# Editing a minibinder against proline dehydrogenase

The target was proline dehydrogenase from Actinomycetes.

Target sequence: MFGSLLLAGSRSPLARRAVSGFPLTRKVVERFVAGESPDDAVTATRRLTGAGLAVTIDHLGEEVRDTQATIDAVKAYVTLLGALRPLELGRRAEVSVKLSALGQALDAPMALDNARRICEAARDCGSTVTLDMEDHTTVDSTLEILRALREDFPETGVAIQAYLFRSEGDCRDLAGSRVRLVKGAYSEPATVAYQKKAHVDMAYVRCLKILMEGTGYPMVATHDDRLIAITELLADRNDRDRDSYEYQMLYGIRTDKQEALAGAGSRIRVYVPYGDDWYGYFMRRLAERPANVGFFLRSLRGK

Starting binder: RKNLTPKEKKALIKRLFKKSFKRFKAMKEEARRNNDYYSDDDDDDGGDNDEIDYRKFAPLVKEAVKD

Every structure and binding effect described here came from computation rather than experiment.

## F24Y/D36N/V61L

In the binder, first-helix F24 touched the target's D225 and R226, loop residue D36 formed a salt bridge with target R254, and second-helix V61 met target I230. By the model's reckoning, this mutant bound far more weakly than its parent, the starting design, and it was dropped.

Y24 kept the same neighbours and L61 moved to target L233. N36 hydrogen-bonded to target D256 but lost the salt bridge, a plausible cause of the decline.

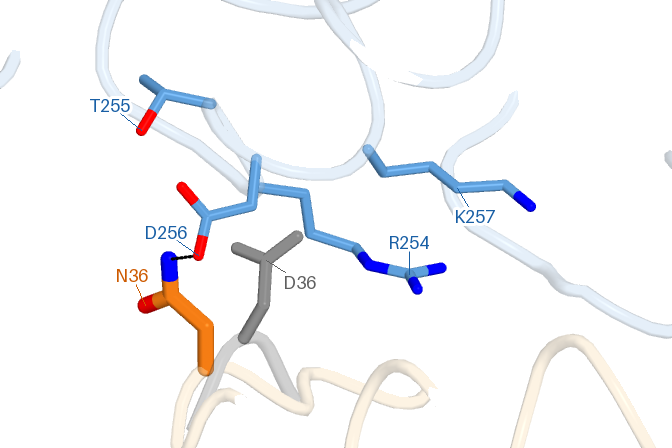
D36N near target R254, D256 and K257, with the old side chain gray, the new one orange and target residues blue. Only one of the repeated predictions is pictured each time, with dashes for its possible hydrogen bonds; the text counts only contacts that most of the models share.

## F24Y/M27L/I52K

Along the first helix, F24 lay against target D225 and R226, and M27 against target D225 and I228; second-helix I52 had no lasting contact. Binding was expected to be stronger than the parent's, so this mutant became the new parent.

Y24 held its contacts, K52 stayed clear, and L27 added target A229. Binder R23 also switched its salt bridge from target D236 to E232. Branched leucine may have fitted the small nonpolar patch better, though no edit was tested alone.

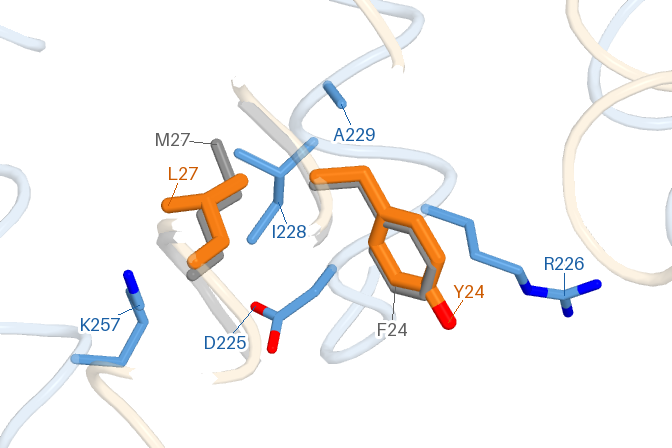
M27L and F24Y beside target D225, R226, I228 and A229.

## N35G/V61F

Loop residue N35 had no stable partner, while V61 touched target I230. The model estimated that the pair boosted binding, and both edits were carried forward.

F61 now rested on target L233. Its larger ring may have covered that hydrophobic surface better, or glycine may have let the loop bend more easily.

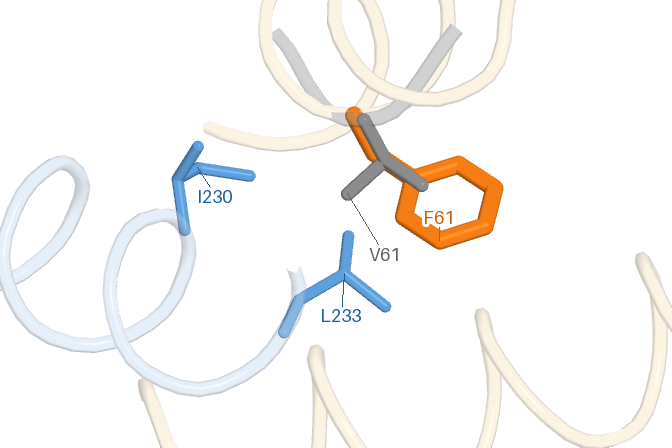
V61F next to target I230 and L233.

## D41F/K56R/F57L

Loop residue D41 grazed target K197 and R289. On the second helix, K56 made a backbone hydrogen bond to target R226, and F57 covered target R226, A229 and I230. Predicted binding stayed about where it was, and the parent was kept.

R56 preserved the bond, F41 settled against target K197 and R226, and L57 lost target A229. Gains and losses may have cancelled.

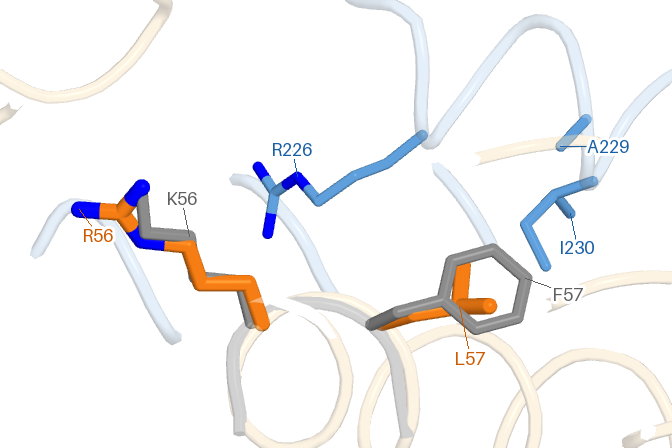
F57L and K56R with target R226, A229 and I230.

## K25R/D42P/D48I/Y54K

Loop residue D42 brushed target K197; D48 in the loop and K25 and Y54 on the helices had no consistent contacts. The modelled interaction benefited, making this mutant the parent.

P42 only skimmed target P290, and the other three remained off the interface, so direct contacts did not explain the gain. Binder D36 did regain a backbone hydrogen bond to target R254, perhaps because proline steadied the loop.

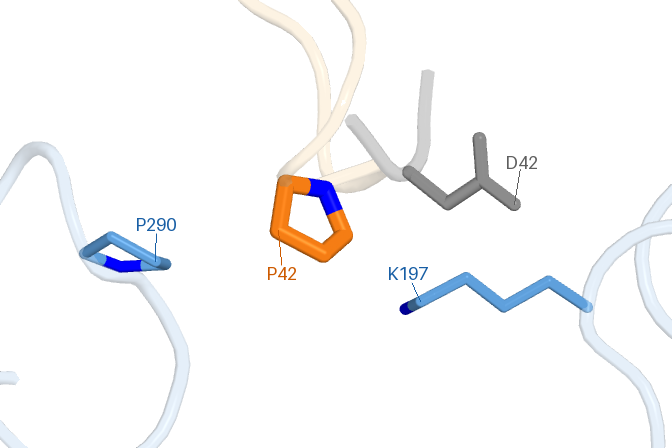
D42P near target K197 and P290.

## Y38D/S39W/L60Y/A64Q

In the loop, Y38 nestled against target H223, I253 and R254, while S39 was free. On the second helix, L60 sat among target D201, M202, V205, R226 and I230, and A64 met target I230 and L234. In the model, the edits rendered the binder far less sticky, and they were discarded.

No reliable pose emerged. Larger, more polar residues at 60 and 64 may have crowded a mostly hydrophobic site, and losing the ring at 38 may have added to the cost.

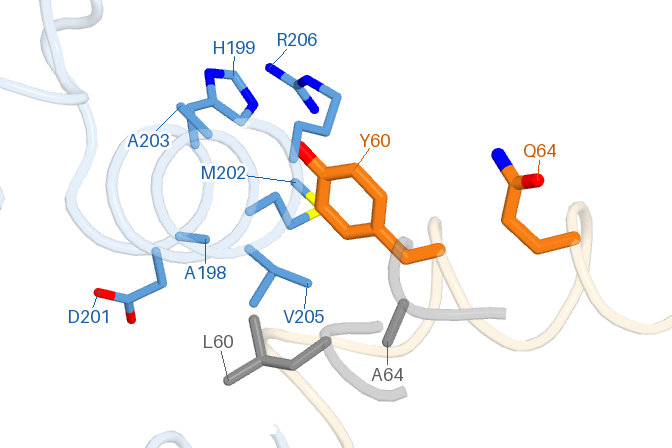
L60Y and A64Q laid onto the parent's pose, near target D201, M202, V205 and R206.

## D36I/Y37F/F61V/E63P

Binder D36 and E63 formed salt bridges with target R254 and R206 respectively, Y37 grazed target D225, and F61 touched target L233. The model judged this mutant a far weaker binder, so the parent stayed.

It could not be placed with confidence. Removing both acids and putting proline, which lacks a backbone NH, into the second helix were likely liabilities.

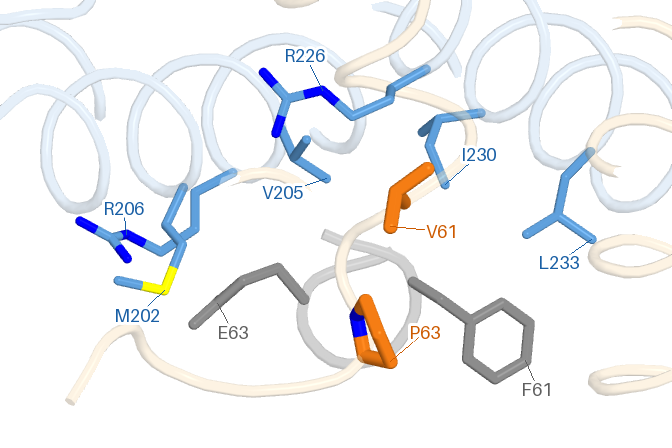
E63P and F61V laid onto the parent's pose, near target M202, R206 and L233.

## Y24F/P42D/I48G

Y24 contacted target D225 and R226, P42 skimmed target P290, and I48 had no regular partner. Expected binding was weaker than that of the parent, which was retained.

F24 kept both contacts, D42 pressed against target P290, and G48 stayed clear. Binder P59 lost target M202. Removing proline and adding glycine may have loosened the loop.

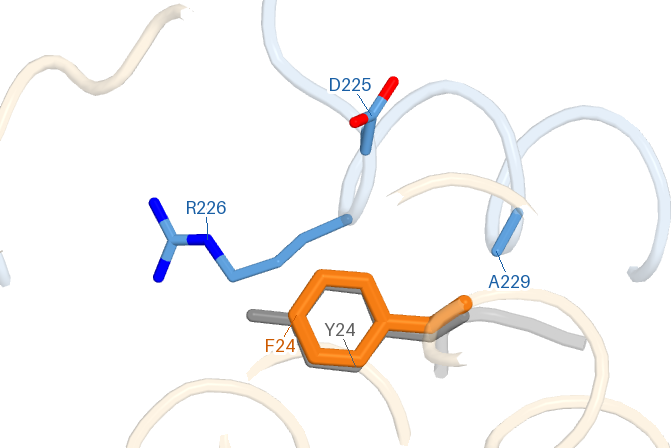
Y24F beside target D225, R226 and A229.

## S20A/R23V/R33K/Y38D

On the first helix, S20 lightly touched target A229, I230 and L233, R23 paired with target E232, and R33 was free. Y38 leaned on target H223, I253 and R254. The model estimated that the edits diminished binding, and none was kept.

A20 met target L233 and V23 met target A229, but the salt bridge was gone. D38 also sat near target D224, probably trading aromatic packing for charge repulsion.

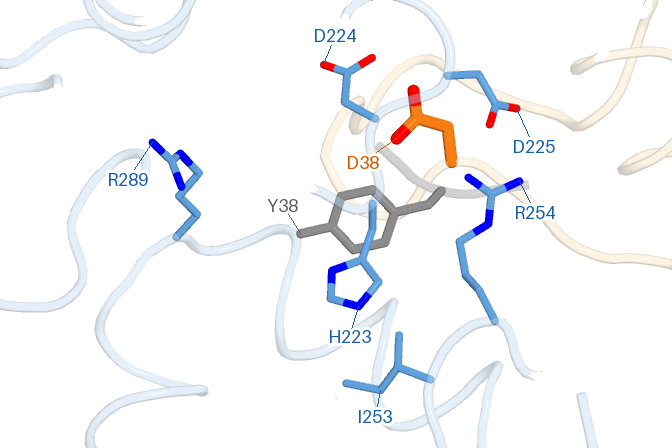
Y38D among target H223, D224, I253 and R254.

## I13T/R25K/P42D/I48D

First-helix I13 and R25 and loop residue I48 lacked stable contacts, while P42 just reached target P290. Computed binding got worse, leaving the parent in place.

D42 gained a salt bridge to target R289, but binder D36 lost its backbone hydrogen bond to target R254. The loop's shape may have mattered more than an extra charge pair.

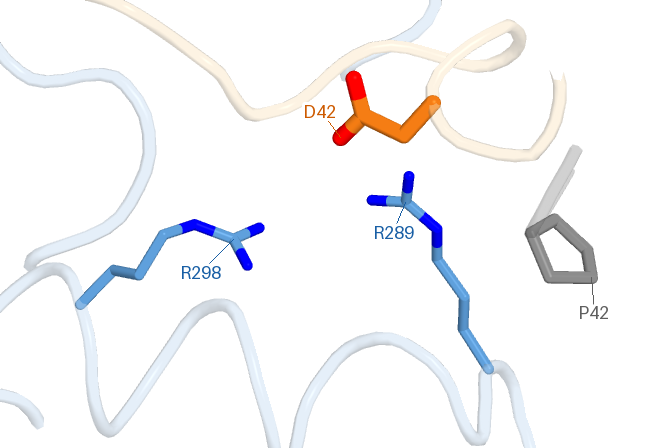
P42D near target R289 and R298, with the parent laid onto the new pose.

## Y38F/L60A

Y38 lay on target H223, I253 and R254, and L60 filled the site around target M202, V205 and I230. The predicted interaction suffered badly, and the mutant was dropped.

The model found no convincing pose. Shrinking leucine to alanine probably left a hydrophobic gap, although the missing tyrosine hydroxyl could also have contributed.

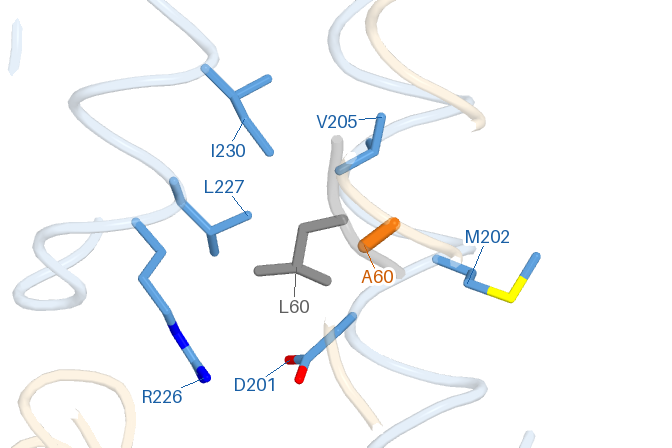
L60A amid target D201, M202, V205, R226 and I230.

## E30D/N34S/D36R

First-helix E30 brushed target K257 and A260, and N34 brushed target D256. D36 held target R254 and the backbone of target K257. The edits left the modelled binder less sticky, so the parent stood.

S34 hydrogen-bonded to target D256, but D30 and R36 made only glancing contacts. As with D36N, losing the acid opposite target R254 was a likely cost.

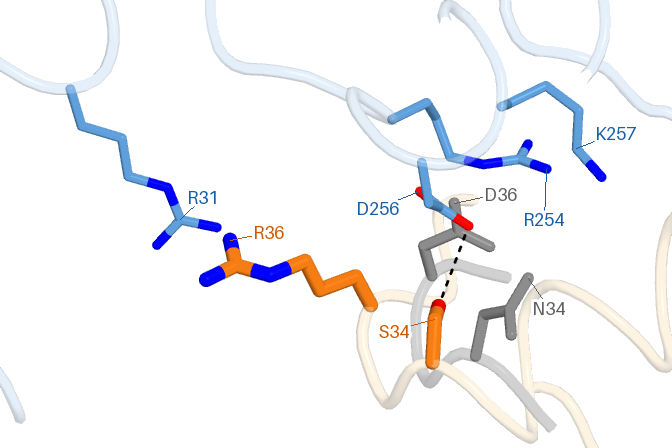
D36R and N34S near target R254, D256 and K257.

## P42D/P59K

P42 grazed target P290, and second-helix P59 rested on target M202. By the model's estimate, this mutant bound more weakly than the parent, and it was set aside.

D42 again paired with target R289, but K59 scarcely reached target M202, and binder K56 lost its backbone bond to target R226. Either proline may have helped hold the local shape.

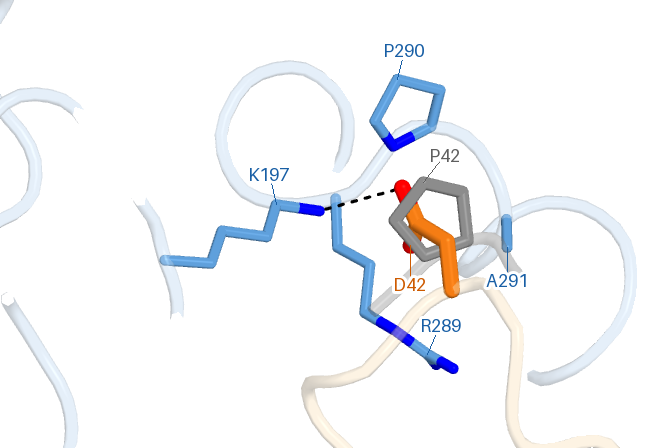
P42D with target K197, R289 and P290.

## Y24F/K52P

Y24 touched target D225 and R226, while K52 had no lasting contact. Binding was expected to be far weaker than the parent's, and neither edit was kept.

F24 retained its neighbours and P52 stayed off the target, but binder D36 lost its backbone bond to target R254. Proline may have disturbed the second helix, though a role for the lost hydroxyl could not be excluded.

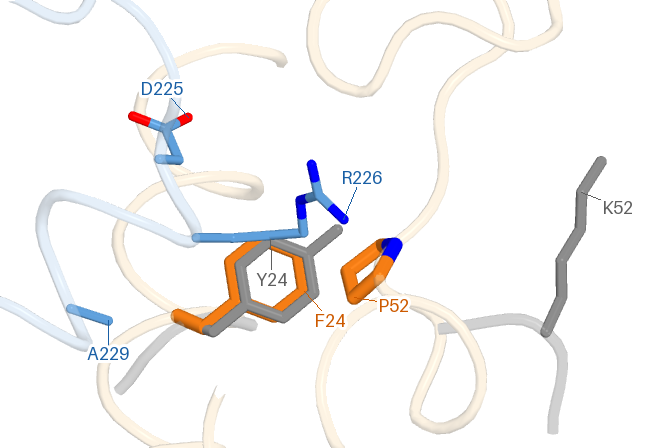
Y24F and K52P, with target D225, R226 and A229.

## F24Y/K25R/M27L/N35G/D42P/D48I/I52K/Y54K/V61F

The best design carried these edits and was predicted to bind far better than the start, with a confidently modelled interface.

Final binder: RKNLTPKEKKALIKRLFKKSFKRYRALKEEARRNGDYYSDDPDDDGGINDEKDKRKFAPLFKEAVKD

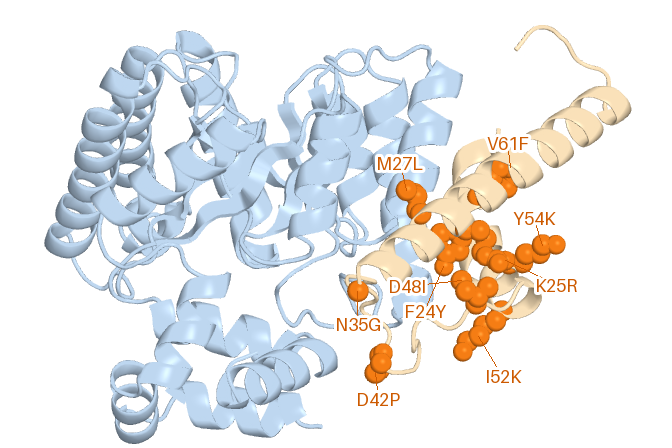
The final complex, with the target pale blue, the binder pale orange and side chains that differ from the start as orange spheres.

The predictions favored a hydrophobic face on the binder's second helix: leucine at 60, a small residue at 64 and phenylalanines at 57 and 61, together covering target M202, V205, I230, L233 and L234. Leucine seemed tolerable at 57. On the first helix, they favored an aromatic at 24 and leucine at 27 against target D225 and its neighbours, plus arginine at 23 opposite target E232.

They also favored acids at binder positions 36, 40 and 63, facing target R254, K183 and R206 respectively, with tyrosine at 38 for packing and proline at 42, perhaps for loop shape.

Because edits came in groups, individual effects remained inferences. Still, the predictions argued against resizing binder L60, removing the charge at 36, placing an acid at 38, or introducing proline at helical positions 52 and 63.